# Reading a nanobody interface on a PemK/MazF toxin

The surface this nanobody covered was a patch of beta strands bearing exposed aromatic side chains, bordered by loops with several lysines. It belonged to the target, a type II toxin-antitoxin system PemK/MazF family toxin from Alphaproteobacteria. Every structure and binding effect described here was predicted by computation, not measured.

Target sequence: MSGYVPDAGDIIWIDMSPQAGQETAFRHPAVVLTPSYYSVATGLALIVPMTTKAKGGSFEVPMRGEQRAKGVVLANELRTVDYAARNAEKFDRCPSDVLRTIRDIGEALVRGE

Starting nanobody: QVQLVESGGGMVQPGGSLRLSCAASGFIDPNDEMHWVRRAPGKGPEWVSTIIPSDIMISYADSVEGRFTISRDNAKNTLYLQMNSLKPEDTALYYCAKTDFGGGLLLNVYWGQGTQVTVSS

The predicted pose of the binder on its target:
Amino acid sequence: MSGYVPDAGDIIWIDMSPQAGQETAFRHPAVVLTPSYYSVATGLALIVPMTTKAKGGSFEVPMRGEQRAKGVVLANELRTVDYAARNAEKFDRCPSDVLRTIRDIGEALVRGE
Amino acid sequence: QVQLVESGGGMVQPGGSLRLSCAASGFIDPNDEMHWVRRAPGKGPEWVSTIIPSDIMISYADSVEGRFTISRDNAKNTLYLQMNSLKPEDTALYYCAKTDFGGGLLLNVYWGQGTQVTVSS
Repeated sequence: MSGYVPDAGDIIWIDMSPQAGQETAFRHPAVVLTPSYYSVATGLALIVPMTTKAKGGSFEVPMRGEQRAKGVVLANELRTVDYAARNAEKFDRCPSDVLRTIRDIGEALVRGE
Repeated sequence: QVQLVESGGGMVQPGGSLRLSCAASGFIDPNDEMHWVRRAPGKGPEWVSTIIPSDIMISYADSVEGRFTISRDNAKNTLYLQMNSLKPEDTALYYCAKTDFGGGLLLNVYWGQGTQVTVSS
């Protein structure tokens, strides 16, 4: 499946293996934080994973509203990925207020605040 | 302590249907991420489908989408794969799997022993 370019706010299935070159058997949901122009230029996307096993941590952002995806976003678990190599596939969109919250947490962590 | 046992495999003609079951025991949570993976003769593992909570976050490989349906019954701790319109290329050993993610990191995979599906005319 060629031609998909991740855009900020896309919710995707992506292969999240612990080691490169291992099996690509397992799909996991994530939220894209980078705009499509970054991905076109680099072949990369910055993402944060989702989980349905909330622990109540301060970096968990509830995914809610009319979106199909449900659970929490782990906003502290920033990861840059080769989205084509990891078979990224969009299946939903993140509401703008949720995306803003995710970005605020990531910004604060990067700034050391 | 997680134990996964697949069943429901067998021989079927092209166009036929089968329903695979994966009985789970041990530490099992209704929010566990569960998968089906298949291994055709002489080939490496091929991911088939993933379900994360029972009815909302489901994904299929392109080769099976529209023909296979993953589901789970949390009261019975059982994962299912309904396979319709079977083709000879679906012939494989089918495994269920449970993954443990720590954040975005895959920490562990629990596998069943597999159930054989053979589609031949």

Numbering runs sequentially along each chain, not by an antibody scheme, and residues belong to the nanobody unless assigned to the target. Each mutant was made from, and compared with, the best design so far.

At the start, target Phe26 lay among side chains from CDR1, CDR3 and the framework. CDR2 covered target Trp13, while CDR1 met target Thr52 and Lys53.

## CDR2 and CDR3 across the strands

The first mutant was I52V+S59F+F101I+L105N. In CDR2, Ile52 had rested on target Trp13, Pro29 and Thr52, and Ser59 on the same tryptophan. In CDR3, Phe101 had touched target Met16 and His28, while Leu105 had no regular partner. The mutant ranked far lower, and no reliable complex emerged. Disturbed packing was a plausible cause, but no single change could be blamed.

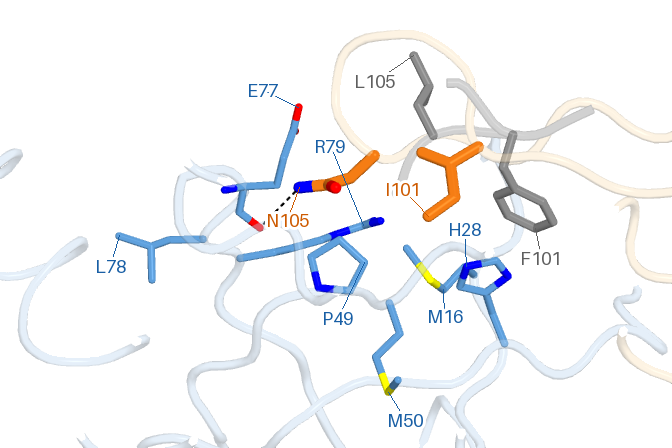
F101I and L105N near target Met16, His28 and Arg79, with old side chains gray, new ones orange and target residues blue. Dashes in these pictures mark polar contacts in a single prediction; the discussion ignores those that don't recur across predictions.

I52P+T99A altered Ile52 again, along with CDR3's Thr99, which had leaned on target Phe26. The pair was predicted to be strongly deleterious, and the nanobody's placement became uncertain. Both replacements offer less packing surface, and proline may also have distorted the CDR2 backbone.

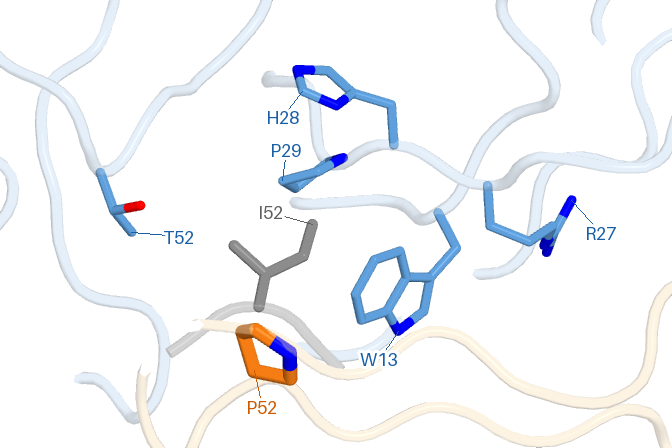
I52P laid onto the earlier design's pose, beside target Trp13, Pro29 and Thr52.

I56Y+L105F put aromatic rings at Leu105 and at CDR2's Ile56, which had lain along target Arg68, Ala69 and Lys70. The combination was predicted to be roughly neutral and was not kept. Tyr56 touched only target Lys70, and Phe105 grazed target Arg79. Both positions seemed to have room for a ring without profiting from it.

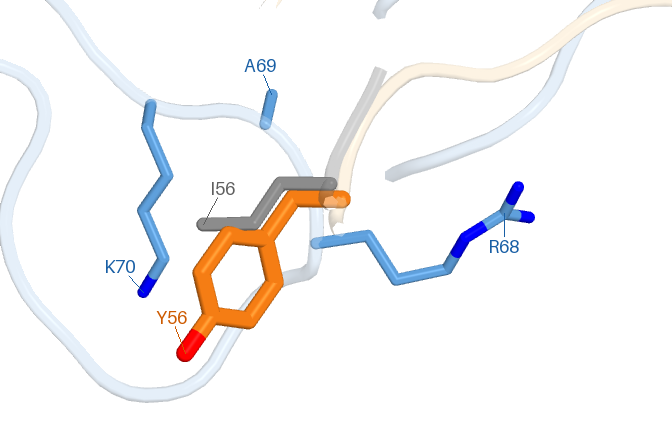
I56Y beside target Arg68, Ala69 and Lys70.

D32Q+F101T replaced CDR1's Asp32, which had formed a salt bridge with target Lys53, and the ring resting on target Met16 and His28. This mutant was expected to reduce affinity greatly, and it gave no dependable binding geometry. The lost charge, the lost ring or both could have been responsible.

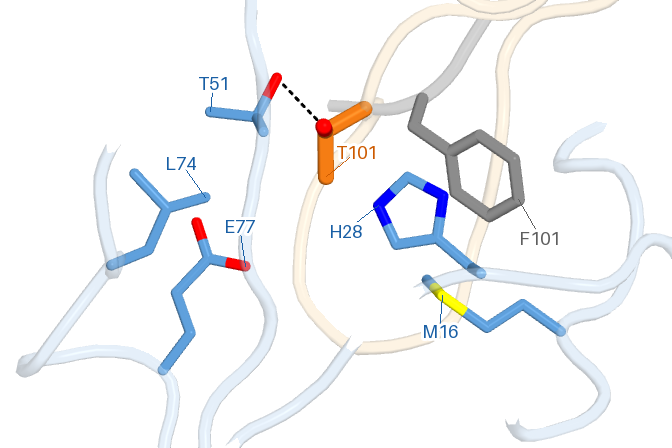
F101T among target Met16, His28 and Thr51.

## CDR3 and its neighbours

G102E+L106I lay wholly within CDR3. Gly102 had lacked a consistent contact, whereas Leu106 had sat against target Pro18 and Phe26. The mutant ranked higher and became the best design so far, so both changes were carried forward.

Glu102 formed a salt bridge with target Lys55. Ile106 kept the leucine's partners, added target Met16 and made a hydrogen bond between its backbone and that of target Gln19. Phe101 now also reached target Pro49 and Thr51. The charge pair and the differently branched side chain may together have seated the loop more snugly.

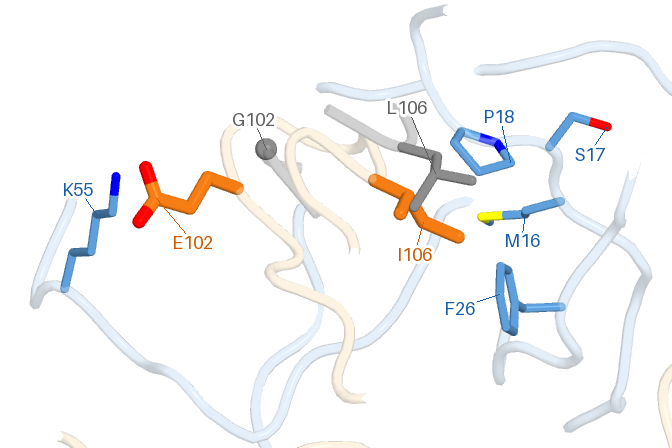
L106I and G102E with target Met16, Pro18, Phe26 and Lys55.

Next came D29E+I56Y+T99W+F101N. CDR1's Asp29 had paired with target Lys53, Ile56 had met target Arg68, Thr99 had touched target Phe26, and Phe101 had nestled among target Met16, His28, Pro49 and Thr51. The set was predicted to be highly deleterious, leaving no trustworthy complex. Tryptophan may have crowded target Phe26, while asparagine lacked the ring's broad nonpolar face.

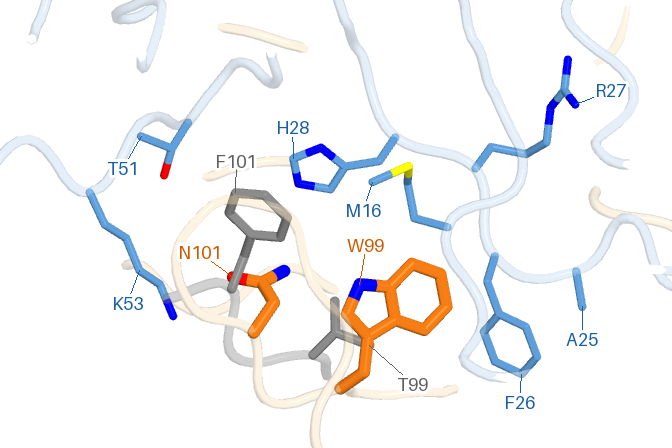
F101N and T99W near target Met16, Phe26 and His28.

S59E+G104D introduced two acids. Ser59 had touched target Trp13, and the backbone of CDR3's Gly104 had hydrogen-bonded to target Arg79. The result ranked much lower.

Glu59 gained a salt bridge to target Arg27, and Asp104 one to target Arg79, but they also approached target Glu89 and Glu77, respectively. Phe101 lost target Pro49 and Thr51. Where opposite charges sit side by side, an added acid meets both, and here repulsion and poorer packing probably outweighed attraction.

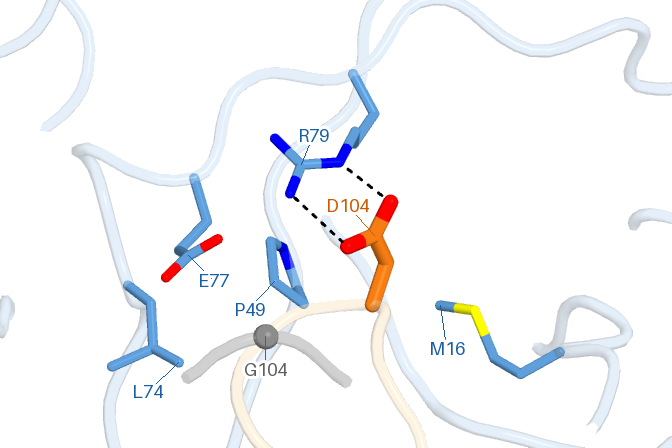
G104D beside target Met16, Glu77 and Arg79.

In H35I+G104K, lysine replaced that same glycine, and isoleucine replaced CDR1's His35, a neighbour of target Phe26. A large reduction in affinity was expected. The nanobody could not be placed with confidence, perhaps because position 104 needed glycine's small size and flexibility, or because target Phe26 lost a well-fitting partner.

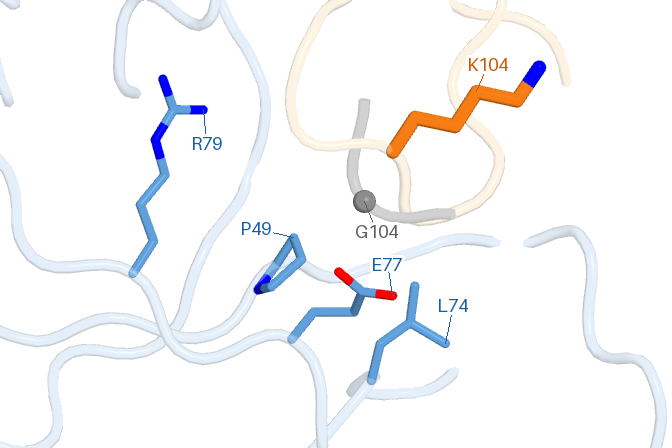
G104K near target Leu74, Glu77 and Arg79.

## CDR1 and the surface around target His28

D32A+H35Y changed Asp32, the partner of target Lys53, and His35, beside target Phe26. This mutant ranked far below the best design so far and yielded no convincing complex. Alanine cannot form a salt bridge, and tyrosine may have been too large for the histidine's space.

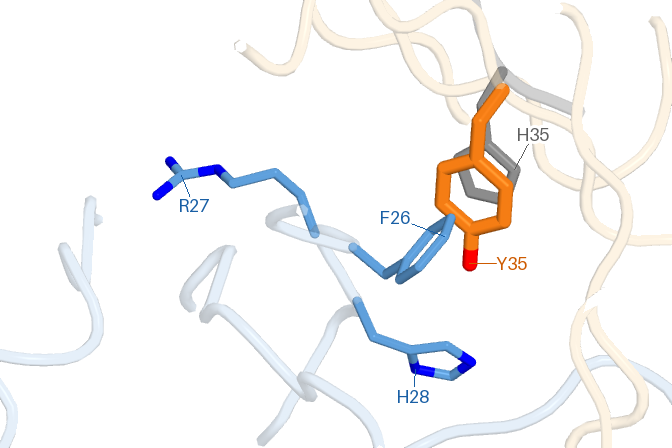
H35Y with target Phe26, Arg27 and His28.

E33R+S59R+F101N+V109Y spanned all three CDRs. Glu33 had hydrogen-bonded to target His28, which Phe101 also touched. Ser59 had met target Trp13, and Val109 had rested on target Pro18 and Phe26. The predicted effect was severely deleterious, and the binding geometry was too uncertain to reveal why.

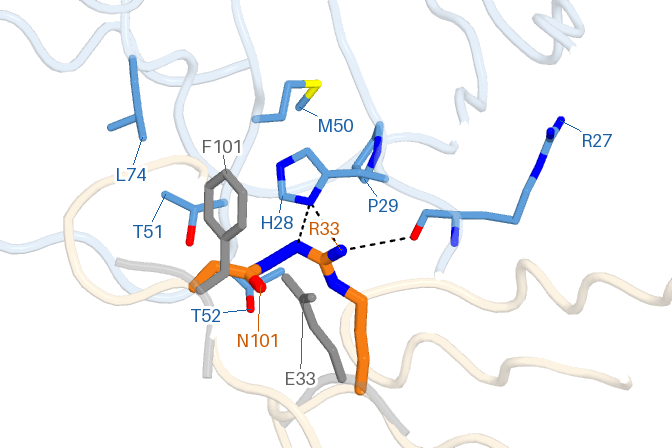
F101N and E33R around target His28, Thr51 and Thr52.

D32E+E33D exchanged neighbouring CDR1 acids, lengthening the one paired with target Lys53 and shortening the one bonded to target His28. The swap was predicted to be beneficial, and both changes joined the best design so far.

Glu32 kept the salt bridge, Asp33 only brushed target His28, and Leu105 picked up target Gln19, while Asn31 lost its contacts with target Thr52. These contacts did not readily explain the gain.

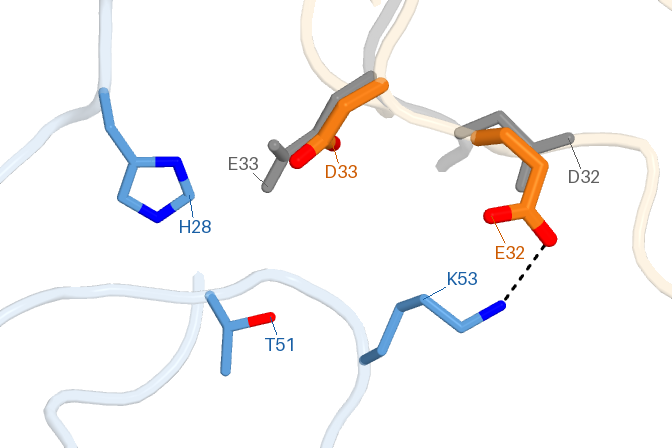
E33D and D32E near target His28, Thr51 and Lys53.

## CDR2 and CDR3 at the target's loops

For I52V+P53F+A97L+G103K, the prior contacts were Ile52 on target Trp13 and Pro29, Pro53 on target Thr52, Ala97 on target Phe26, and Gly103 faintly on target Glu77. The mutant ranked far lower. Val52 lost target Pro29, Phe53 added target Lys70, and Lys103 remained marginal. Leu97 still met target Phe26, but framework residues Val37 and Trp47 lost target Thr24 and Phe26, respectively, suggesting that added bulk pushed the framework away.

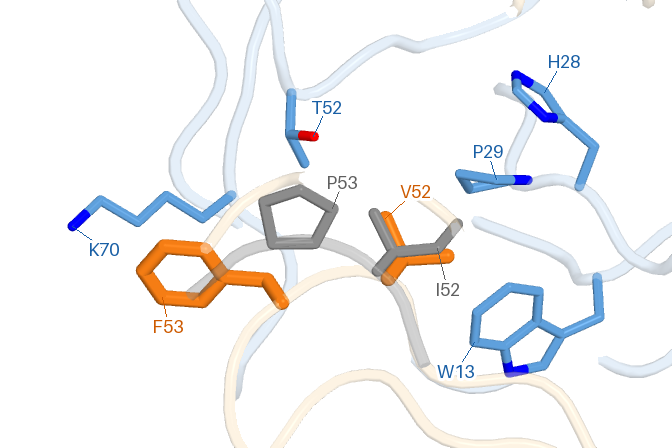
I52V and P53F with target Trp13, Pro29, Thr52 and Lys70.

P53A+L105R replaced the proline on target Thr52 and the leucine on target Gln19. It was predicted to be about neutral and was not carried forward. Ala53 skimmed target Thr52 and Lys70, Arg105 found no lasting partner, and Ile106 lost its backbone bond to target Gln19. The surrendered contacts apparently mattered little.

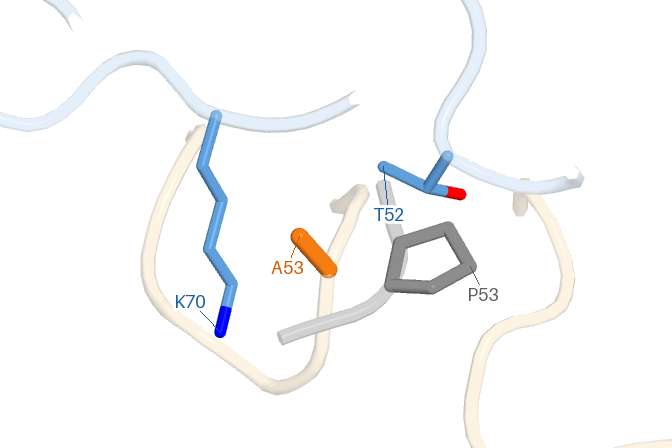
P53A beside target Thr52 and Lys70.

I58Y+I106K changed CDR2's Ile58, which had grazed target Trp13, and Ile106, which had fitted against target Met16, Pro18 and Phe26. The pair was expected to reduce affinity sharply. Tyr58 stayed peripheral, while Lys106 merely brushed target Ser17 and Gln19. Glu102 and Gly104 lost their links to target Lys55 and Arg79. A charge at this hydrophobic site probably unsettled much of CDR3.

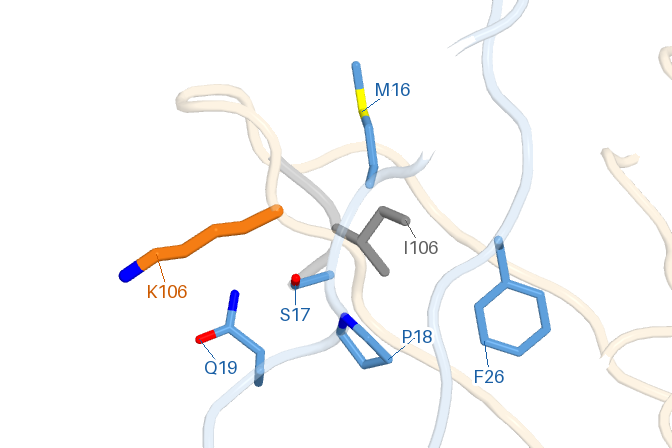
I106K among target Met16, Pro18, Gln19 and Phe26.

T99V+E102D removed a hydroxyl beside target Phe26 and shortened the acid paired with target Lys55. It ranked much lower. Both contacts survived, but Asp102 lay near target Glu77, and Phe101 lost target Pro49 and Thr51. The shorter acid may have pulled the loop out of position, although a cost from valine could not be excluded.

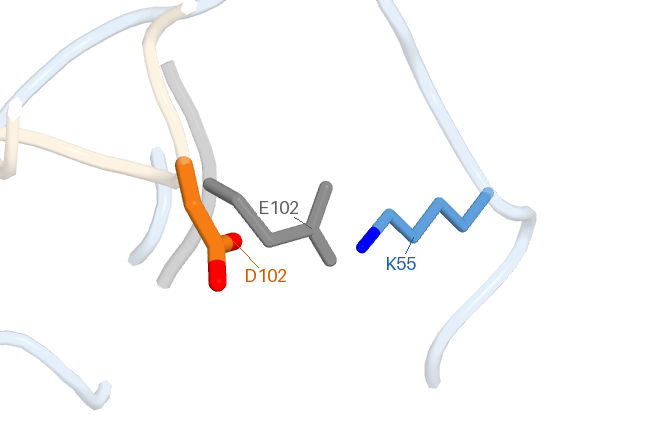
E102D with target Lys55.

## The surfaces around target Trp13 and Lys53

E32Y+I52V+I56W+G104K replaced Glu32 at target Lys53, Ile52 at target Trp13 and Pro29, Ile56 at target Arg68, and Gly104 at target Arg79. Together the changes were predicted to be strongly deleterious, and no credible arrangement emerged. Losing the acid or the glycine could have contributed, but the effects were inseparable.

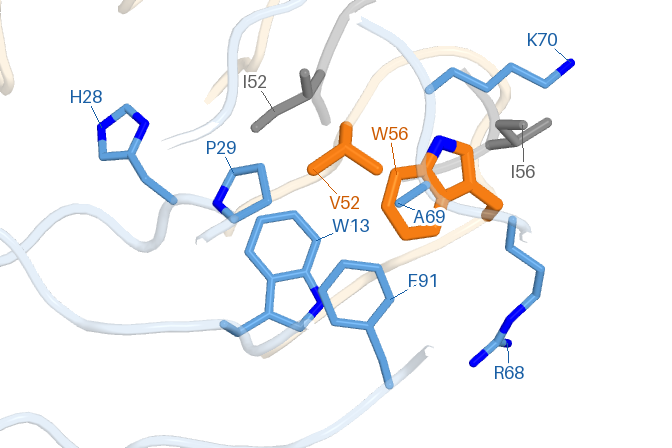
I56W and I52V near target Trp13, Pro29 and Arg68.

D29E+S59Y lengthened Asp29, another partner of target Lys53, and enlarged Ser59 beside target Trp13. The mutant ranked far lower, with no well-defined complex. Tyrosine may have crowded the tryptophan, or the longer acid may have fitted CDR1 poorly.

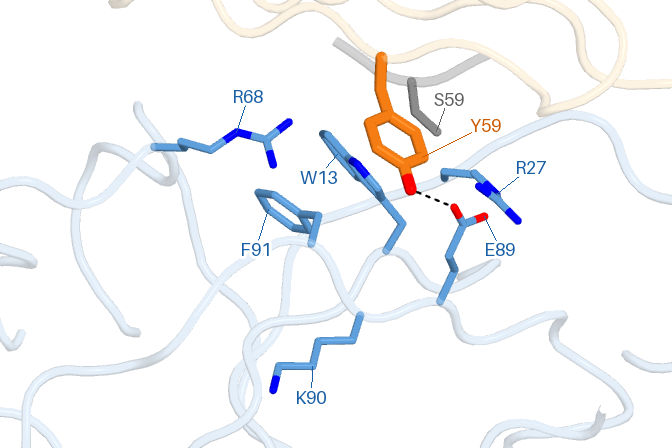
S59Y among target Trp13, Arg27 and Glu89.

I28T+I56T+S59N+L105R placed polar or charged residues in each CDR. Ile28 had no persistent contact, while Ile56 had touched target Arg68, Ser59 target Trp13, and Leu105 target Gln19. The mutant was expected to enhance affinity, and all four changes were kept.

Thr56 hydrogen-bonded to target Arg68 through both its backbone and its side chain. Asn59 stayed on target Trp13 and hydrogen-bonded to target Arg27 and Glu89. A neutral amide both donates and accepts hydrogen bonds, so it probably suited this mixed pair better than glutamate had. Thr28 and Arg105 made no consistent contacts, which pointed to CDR2 without proving it responsible.

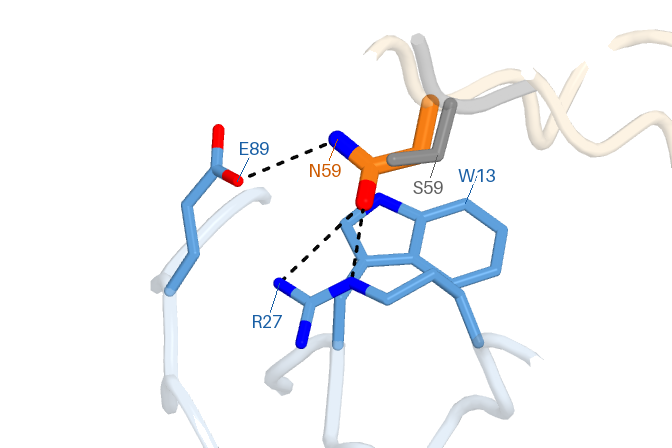
S59N with target Trp13, Arg27 and Glu89.

## The interface as a whole

The best design overall carried I28T+D32E+E33D+I56T+S59N+G102E+L105R+I106, the last arising from L106I. It ranked far higher than the start, and its interface was predicted with confidence.

Final nanobody: QVQLVESGGGMVQPGGSLRLSCAASGFTDPNEDMHWVRRAPGKGPEWVSTIIPSDTMINYADSVEGRFTISRDNAKNTLYLQMNSLKPEDTALYYCAKTDFEGGRILNVYWGQGTQVTVSS

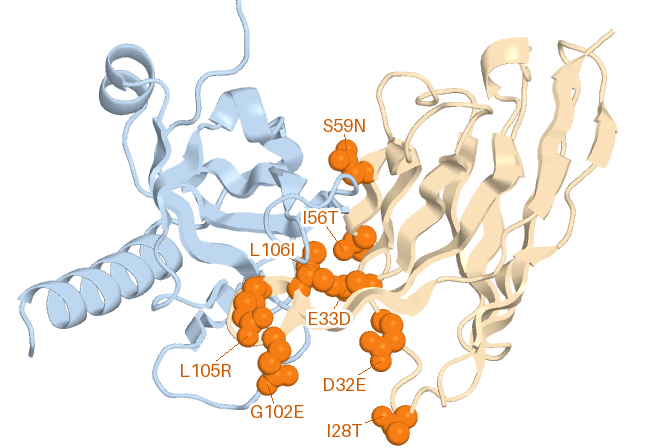
The final complex, with the target pale blue, the nanobody pale orange and side chains that differ from the start as orange spheres.

The predictions favored a closely fitted, largely nonpolar core. His35, Ala97, Thr99, Ile106, Val109 and Trp111 surrounded target Phe26, while Ile52 and Met57 covered target Trp13. An aromatic ring at 101 lay against target Met16 and His28. Every mutant replacing Ile52 or Phe101 ranked far lower, although neither was ever changed alone.

Around that core, the predictions favored acids at 29 and 32 for target Lys53, glutamate's reach at 102 for target Lys55, and glycine at 104 beside target Arg79. Small, neutral hydrogen-bonding side chains suited 56 and 59, while 105 was comparatively permissive. The predictions argued against extra bulk around target Phe26, a ring at 59, a positive charge at 106, and charges at 59 or 104, where the target presents an acid and a base together.